# Substitutions in a minibinder against SsaALP

The target is the probable autolysin SsaALP from Staphylococcus aureus.

Target sequence: STQHTVQSGESLWSIAQKYNTSVESIKQNNQLDNNLVFPGQVISVGGSDAQNTSNTSPQAGSASSHTVQAGESLNIIASRYGVSVDQLMAANNLRGYLIMPNQTLQIPNGGSGGTTPTATTGSNGNASSFNHQNLYTAGQCTWYVFDRRAQAGSPISTYWSDAKYWAGNAANDGYQVNNTPSVGSIMQSTPGPYGHVAYVERVNGDGSILISEMNYTYGPYNMNYRTIPASEVSSYAFIH

Starting binder sequence: DEEEEKMKGLDRQMENLKEIIEELGDEDEEEIQEFKNNFYNTNKDLGFPESEIERLLREYLGQ

Computed backbone of the complex, before any changes:
């Protein structure tokens, strides 16, 4: 089997794309209970160990549509229907990863993921191309989240502009964006004219999350921690 | 006056951090250390004096 060391900014979805396999196959090969991976983690991607079941009659193989439910992400939907996120996005002409409840998505035919770009492209190596200086305004939420991601070894672009644009700009730079939090992901919300971003410090067992942020409770330059109730989590975008 | 207000901002941040650590419990020392590191590194990166950041960590959290 082939082993892959997780790089900063990668997800099971991006790794599955790289190795032309599925998130479910990777999870089975590594006995993973969820979709979380961490930089430095070594996972088996199982090229020669891959199941020869792509020709079995999957029920999701027929072309159909899917109405987005609350709490669903492109990653969840793609995994459910055995397609790649890239295939799902292409079938729906999506330019970003954010989807809304009651949105209708066309499900393309096929049981395998899309083609993965070569390992030398930015899709797997984005961390090195985003070793930017922090040009966000000091004291603002964007400055804080950039700094916090860099501290965690998962750097992001300094060119994503106001917080309200981050989900779209991150998706354009190849980051996974969905409505499911993970530790280290960025919670984006759209209140006010500029929006807001925060860093997910912990995902609790009840589905609530602990975030850290700046310029929310106490004004510029003041970081704080806040618990987001589970009932509100699916209404936010998360940039991985 | 502005320096005093900036220092009061650090105190407010520390009180929030202390409350969160107490709410999370103390079974995960590694996570608590990450929160302390985040406070330290973030405020150092903003230009606050390291000695004041360290003092607050000791006073509020018993470093």
């Amino acid at each position: 089997s082939t082993q892959h060391t997780v790089q900063s900014g990668e997800s099971l979805w991006s790794i599955a794309q790289k190795y032309n396999t599925s998130v479910e196959s990777i999870k089975q090969n590594n006995q993973l209970d969820n979709n979380l991976v961490f930089p430095g983690q070594v996972i088996s991607v199982g090229g020669s160990d891959a199941q020869n079941t792509s020709n079995t009659s999957p029920q999701a193989g027929s072309a159909s549509s899917h109405t987005v439910q609350a709490g669903e992400s492109l990653n969840i939907i793609a995994s459910r229907y055995g397609v790649s996120v890239d295939q799902l996005m292409a079938a729906n002409n999506l330019r970003g990863y954010l989807i809304m409840p009651n949105q209708t998505l066309q499900i393309p035919n096929g049981g395998s993921g899309g083609t993965t770009p070569t390992a030398t492209t930015g899709s797997n190596g984005n961390a090195s191309s985003f070793n930017h200086q922090n040009l966000y305004t000091a004291g603002q939420c964007t400055w804080y989240v950039f700094d916090r991601r860099a501290q965690a070894g998962s750097p992001i672009s300094t060119y994503w502009s106001d917080a309200k644009y981050w989900a779209g700009n991150a998706a354009n730079d190849g980051y996974q964006v969905n409505n499911t939090p993970s530790v280290g992901s960025i919670m984006q919300s759209t209140p006010g004219p500029y929006g807001h971003v925060a860093y997910v410090e912990r995902v609790n067992g009840d589905g609530s999350i602990l975030i850290s942020e700046m310029n929310y409770t106490y004004g510029p330059y003041n970081m704080n921690y806040r618990t987001i109730p589970a009932s509100e989590v699916s209404s936010y975008a998360f940039i991985h | 006056d502005e320096e005093e207000e900036k220092m009061k901002g650090l105190d407010r941040q520390m009180e929030n951090l202390k409350e969160i650590i107490e709410e999370l419990g103390d079974e995960d020392e590694e996570e608590i250390q990450e929160f302390k590191n985040n406070f330290y590194n973030t405020n150092k990166d903003l230009g606050f004096p390291e000695s004041e950041i360290e003092r607050l960590l000791r006073e509020y959290l018993g470093q």

All structures and binding outcomes here are computed predictions, and experiments might show something different.

## Design 1: Q13M

Relative to the starting sequence, Q13M is likely to be detrimental to binding. In the binder's first helix, Gln13 hydrogen-bonds to the backbone of target Tyr221. Methionine still rests against target Asn222 and Met223 but cannot donate that bond, which may explain the loss. The starting binder remains the parent sequence, the best so far and the basis for the next design.

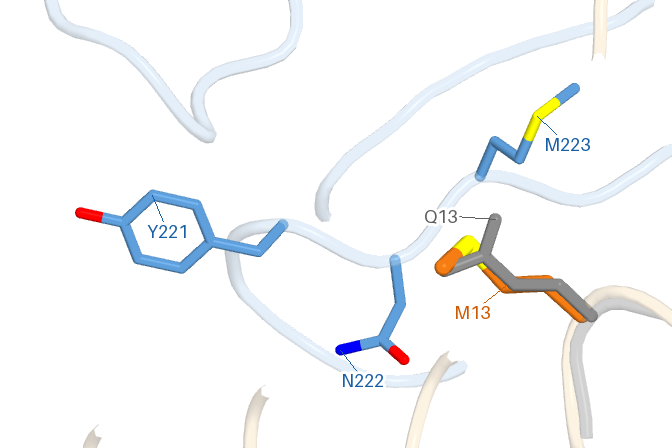
Q13M near target Tyr221, Asn222 and Met223, with the old binder overlaid on the new pose, the old side chain gray, the new one orange and target residues blue. Here and below, any dashes link polar atoms that lie close in one sampled model; the description keeps to bonds found in a majority of the models.

## Design 2: N38H and F39V

If N38H and F39V were made, binding would probably be about the same. In the second helix, His38 trades asparagine's hydrogen bonds to target Tyr144 and Tyr225 for one to Arg148. Val39 settles against target Met223 and Tyr225, where phenylalanine only grazed Met223. Gains and losses may cancel, and neither substitution is kept.

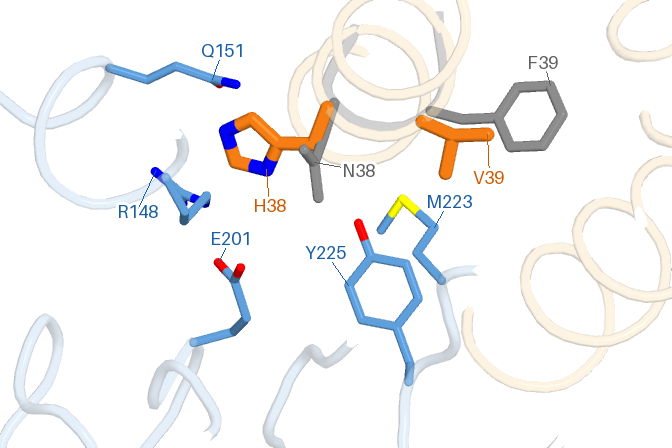
N38H and F39V in overlay, with target Arg148, Met223 and Tyr225.

## Design 3: F35L and D45E

With F35L and D45E, the binder is predicted to bind more tightly. Leu35 retains contact with target Glu201, Leu210 and Tyr225, and its backbone gains a hydrogen bond to Tyr225. Glu45, like aspartate, sits near the negative charge of target Asp147. The smaller leucine may let the helix seat better, although neither substitution is tested alone. Both enter the parent sequence.

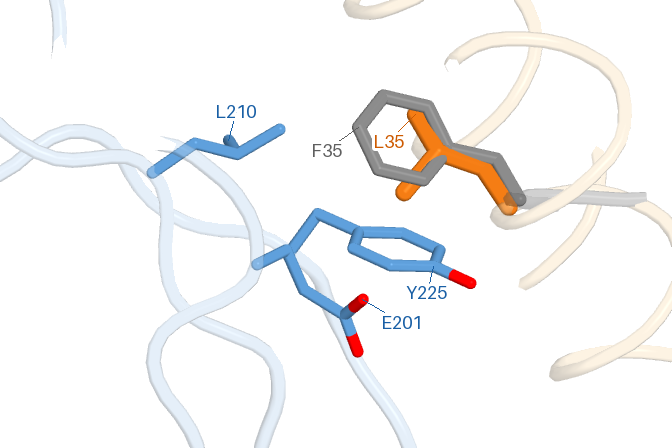
F35L in overlay, with target Glu201, Leu210 and Tyr225.

## Design 4: L35F and N38D

For L35F with N38D, the computed verdict is strongly detrimental. Restoring Phe35 removes the backbone hydrogen bond to target Tyr225. Asp38 keeps asparagine's hydrogen bonds and forms a salt bridge with target Arg148, but brings a negative charge close to target Glu201. Either the lost bond or the repulsion could contribute, and the pair is discarded.

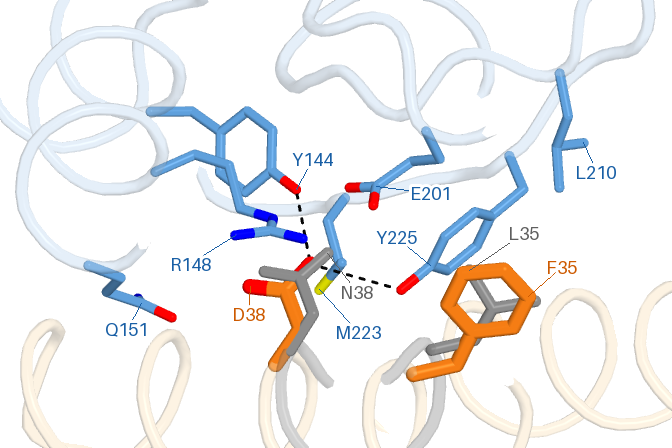
N38D and L35F among target Tyr144, Arg148, Glu201 and Tyr225.

## Design 5: E45K

For this binder, E45K is predicted to help binding. Glu45, in the second helix, lies against target Trp143 with its charge near Asp147. Lysine gives up the tryptophan contact and forms a salt bridge with that aspartate. Turning repulsion into attraction plausibly explains the gain in this background, and Lys45 is carried forward.

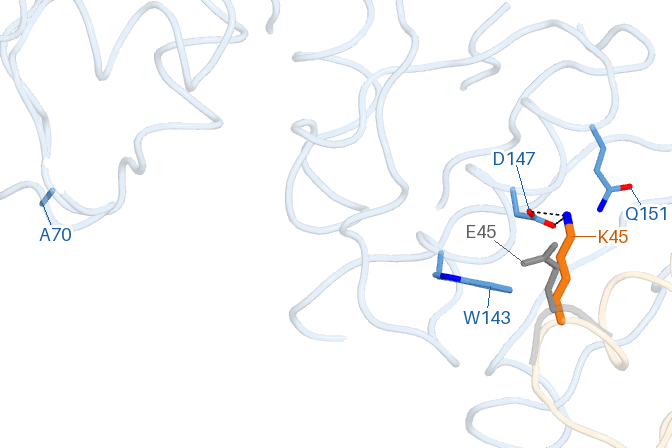
E45K beside target Trp143 and Asp147.

## Design 6: N38H

N38H is likely to be neutral for binding relative to the parent sequence. Histidine keeps the hydrogen bond to target Tyr144, exchanges Tyr225 for Gln151 as a partner, and contacts Met223. A different hydrogen-bonding side chain thus seems tolerable here, but Asn38 stays.

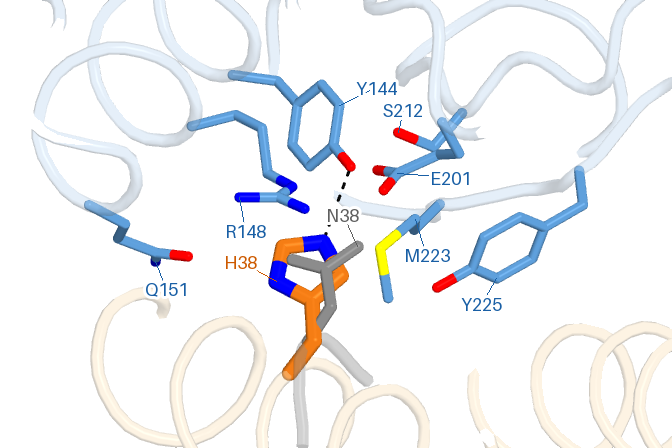
N38H among target Tyr144, Gln151, Met223 and Tyr225.

## Design 7: Q13S and K45Y

Making Q13S and K45Y would probably improve binding. Ser13 hydrogen-bonds to the backbone of target Met223, where glutamine bonded to Asn222. Tyr45 loses the salt bridge but lies against both target Trp143 and Asp147. Binder Lys6 also gains contacts with target Tyr221 and Asn222. The credit cannot be divided between the substitutions, and both join the parent sequence.

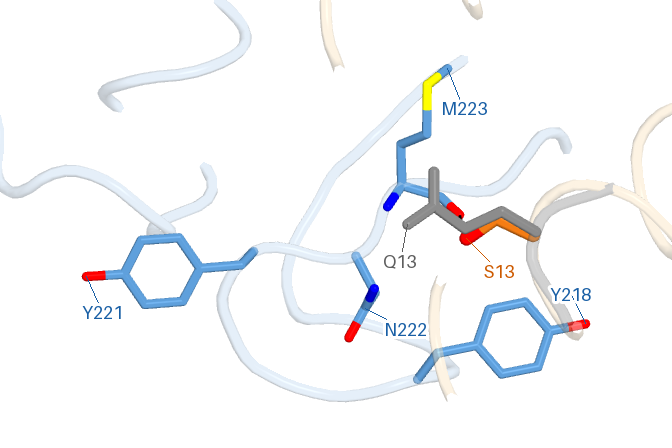
Q13S beside target Tyr221, Asn222 and Met223.

## Design 8: L24M, L46A and E54T

With L24M, L46A and E54T, the modelled binder appears to bind slightly more tightly. Met24 makes less contact with target Arg202 than leucine did. Ala46 keeps target Trp143 and Tyr221 but loses Met214, and position 54, in the third helix, has no lasting contact either way. The binder moves, and its Asn38 gains a hydrogen bond to target Arg148. These contacts do not clearly explain the small gain. All three substitutions are kept.

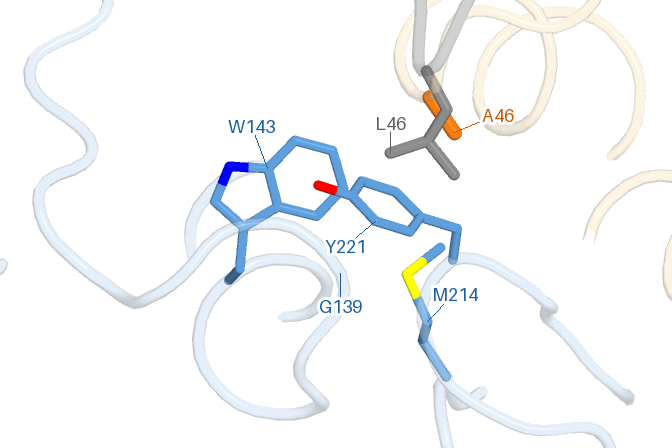
L46A near target Trp143, Met214 and Tyr221.

## Design 9: I20S and L35V

The prediction for I20S with L35V is a large loss of binding. In the parent sequence, Ile20 and Leu35 cover target Leu210 and Tyr225 from neighbouring helices. The variant cannot be placed reliably, so its contacts are unknown. Shrinking both side chains, and making one polar, may leave this hydrophobic patch poorly covered. Neither is retained.

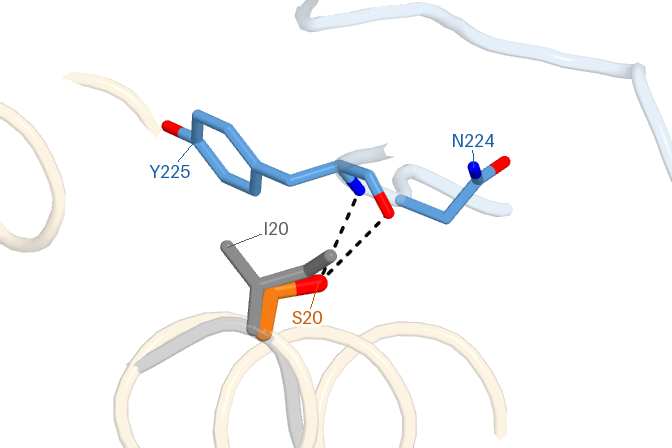
I20S in overlay, with target Asn224 and Tyr225.

## Design 10: E34R and Y45E

Together, E34R and Y45E are expected to be binding-neutral. Position 34 has no stable target contact before or after. Glu45 gives up tyrosine's packing with target Trp143 and Asp147 and puts a like charge near the latter. The contacts do not explain why this costs so little, which limits the charge argument from E45K. The parent sequence is unchanged.

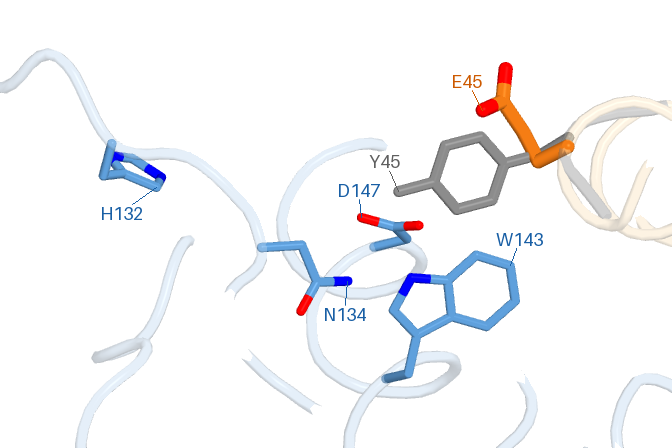
Y45E beside target Trp143 and Asp147.

## Design 11: R12L

R12L is likely to be neutral compared with the parent sequence. Arginine and leucine both lean on target Tyr218 from the first helix, suggesting that this contact does not need a positive charge. Arg12 stays.

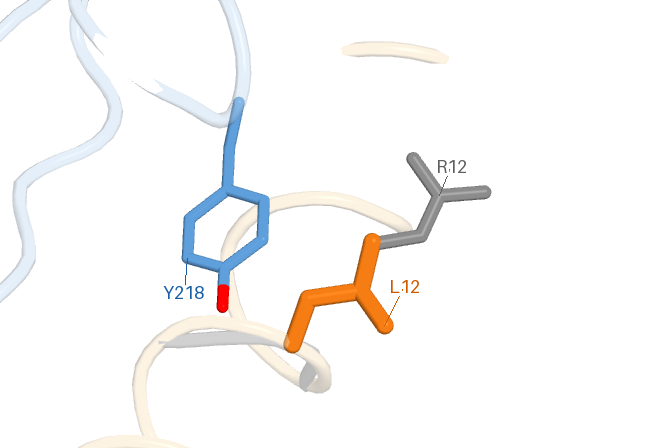
R12L in overlay, with target Tyr218.

## Design 12: N38M

If N38M were made, binding would probably be compromised. Binder Asn38 hydrogen-bonds to target Tyr144, Arg148, Glu201 and Tyr225. Methionine touches much the same site without those bonds, and binder Leu35 loses its hold on target Leu210 and Tyr225. This polar pocket seems to need a polar partner, and the substitution is dropped.

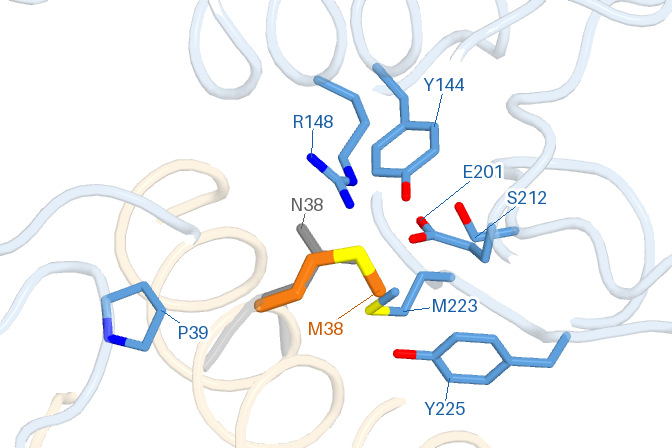
N38M in overlay, with target Tyr144, Arg148, Glu201 and Tyr225.

## Design 13: Y45N

With Y45N, the binder is predicted to bind about as tightly. Tyrosine's packing against target Trp143 and Asp147 gives way to faint contact with Trp143 and Gln151. As with Y45E, the aromatic ring appears dispensable, though the parent sequence keeps it.

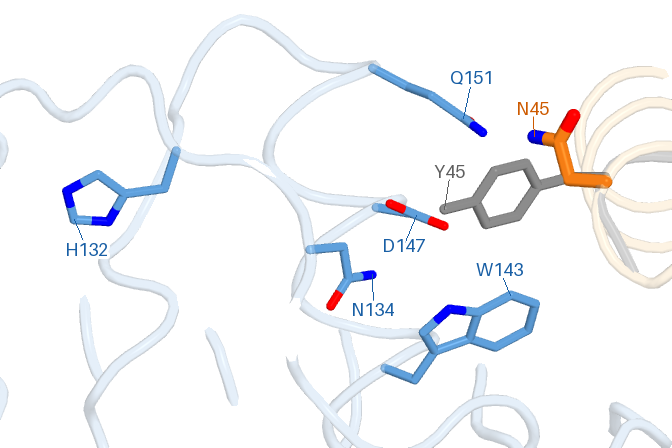
Y45N near target Trp143, Asp147 and Gln151.

## Design 14: I20V

The computed effect of I20V is inconsequential. Valine, one carbon smaller, still meets target Leu210 but no longer reaches Tyr225. The remaining hydrophobic contact may suffice while binder Leu35 is present. Ile20 is retained.

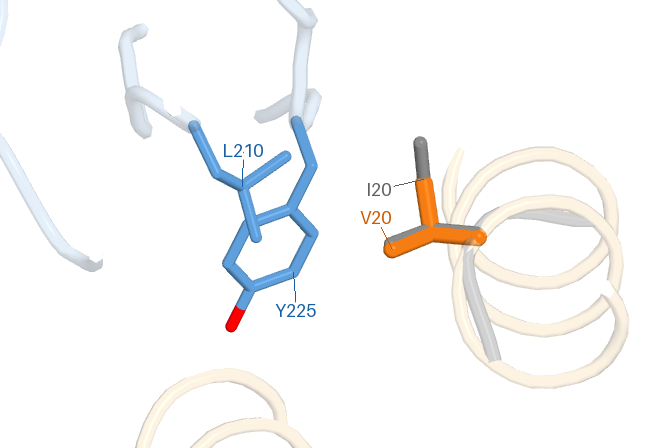
I20V in overlay, with target Leu210 and Tyr225.

## Design 15: E5L and N16H

For this binder, E5L with N16H is predicted to hinder binding severely. Position 5 only brushes target Asn222 in either form. His16 preserves the hydrogen bond to the backbone of target Tyr225 but loses asparagine's close fit against Tyr218, Asn224 and Tyr225. The bulkier ring may fit poorly, although its effect is not isolated. Both substitutions are rejected.

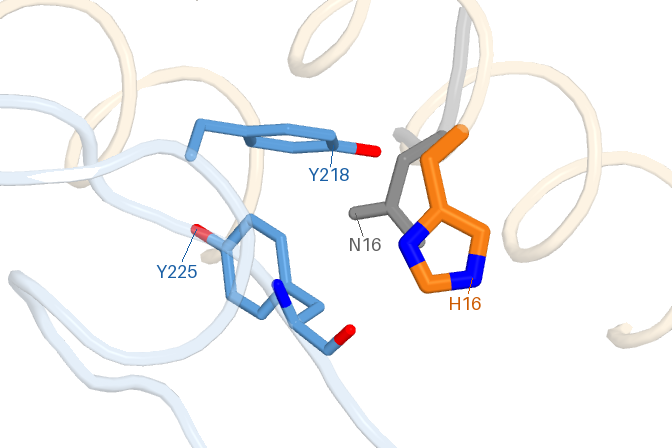
N16H in overlay, with target Tyr218 and Tyr225.

## Design 16: S13Y

Relative to the parent sequence, S13Y is likely to be highly detrimental to binding. Ser13 sits close enough to hydrogen-bond to the backbone of target Met223. Tyrosine may be too large for that space, but the variant has no dependable modelled position to confirm this. Serine stays.

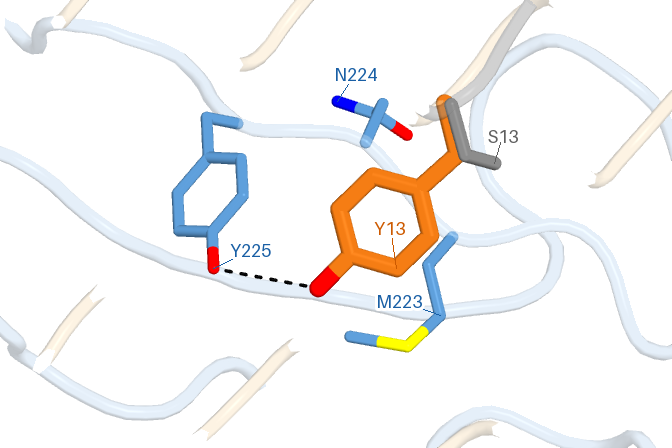
S13Y in overlay, with target Met223, Asn224 and Tyr225.

## Design 17: R12N, L35M and N38D

Introducing R12N, L35M and N38D would probably weaken binding. Asn12 still contacts target Tyr218. Met35 touches target Tyr225 but loses Glu201, Leu210 and the backbone hydrogen bond. Asp38 replaces asparagine's hydrogen-bond network with a salt bridge to target Arg148, again near the like charge of Glu201. The cost may be shared, and none is kept.

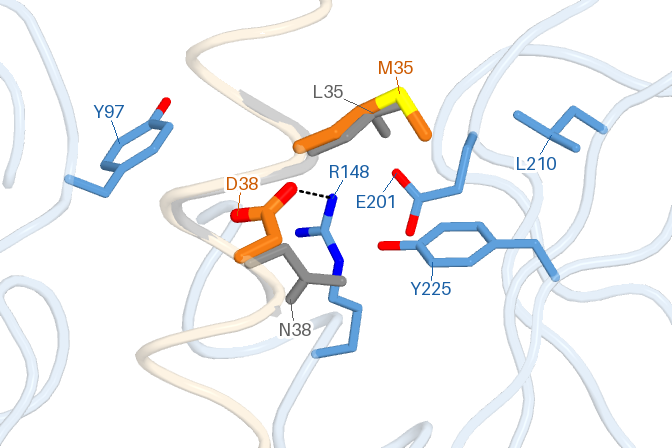
N38D and L35M in overlay, with target Arg148, Glu201, Leu210 and Tyr225.

## Design 18: I20V and L35W

With I20V and L35W, the modelled binder appears to bind less tightly. Val20 again loses target Tyr225, while Trp35 keeps most of leucine's contacts but meets target Arg202 in place of Glu201. Binder Asp28 loses its salt bridge to that arginine. Since I20V alone is about neutral, tryptophan's bulk, alone or combined with valine, is the likelier cause. The parent sequence stands.

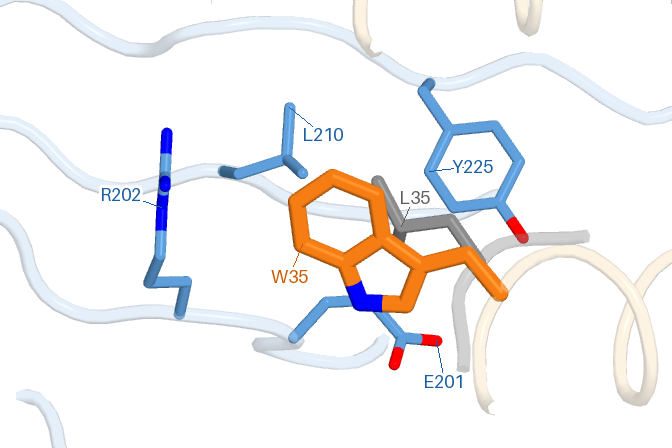
L35W among target Glu201, Arg202, Leu210 and Tyr225.

## Design 19: S13M and N38D

For S13M with N38D, the predicted verdict is strongly detrimental. Met13 lacks serine's hydrogen bond to the backbone of target Met223. Asp38 still bonds to target Tyr144 and Tyr225 and pairs with Arg148, but sits near the negative Glu201. Binder Lys6 also loses its contacts. Both substitutions plausibly contribute, and neither is carried forward.

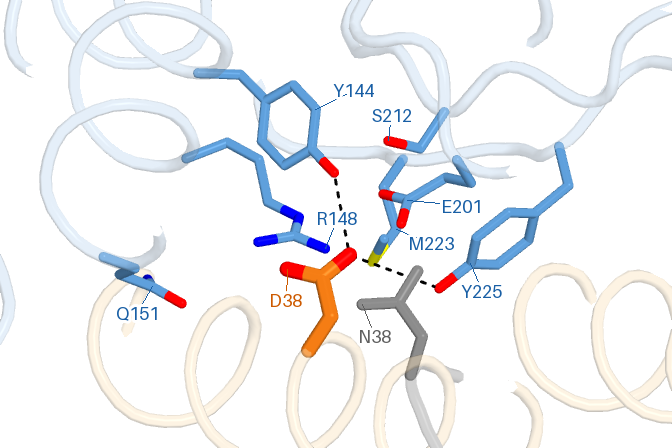
N38D among target Tyr144, Arg148, Glu201 and Tyr225.

## What the target wants from a binder

The best overall is design 8, which has a confidently modelled interface and is predicted to bind far better than the start. It carries Q13S, L24M, F35L, D45Y, L46A and E54T.

Final sequence: DEEEEKMKGLDRSMENLKEIIEEMGDEDEEEIQELKNNFYNTNKYAGFPESEITRLLREYLGQ

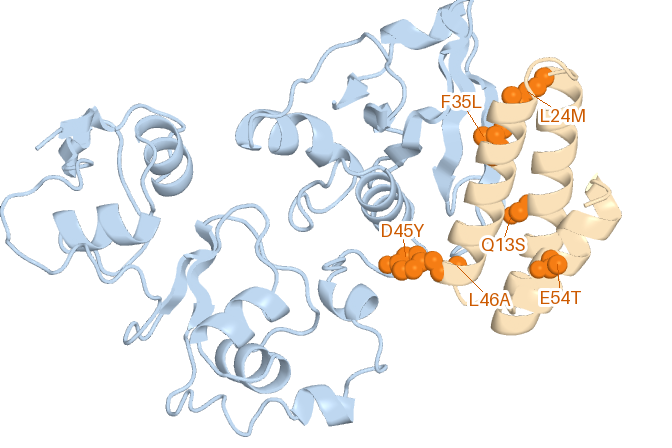
The final complex, with the target pale blue, the binder pale orange and side chains that differ from the start as orange spheres.

The predictions favor two binder helices gathered around the target strand that holds Met223 and Tyr225. On the first, they favor compact polar residues, Ser13 and Asn16, that hydrogen-bond to the strand's backbone. Medium-sized aliphatic residues, isoleucine or valine at binder position 20 and leucine at 35, suit target Leu210 and Tyr225. Binder position 38 calls for an uncharged hydrogen-bonding side chain, asparagine or histidine, in the pocket lined by target Tyr144, Arg148 and Glu201.

The edges appear more forgiving. Binder position 12 accepts leucine, and alanine suffices at 46. At 45, lysine is favored over glutamate beside target Asp147, yet tyrosine, asparagine and glutamate (alongside E34R) fare similarly in a later background.

The predictions argue against methionine or tyrosine at binder position 13 and methionine at 38. On the evidence of combined substitutions only, they also disfavor aspartate at 38, histidine at 16, aromatic residues at 35, and shrinking positions 20 and 35 together.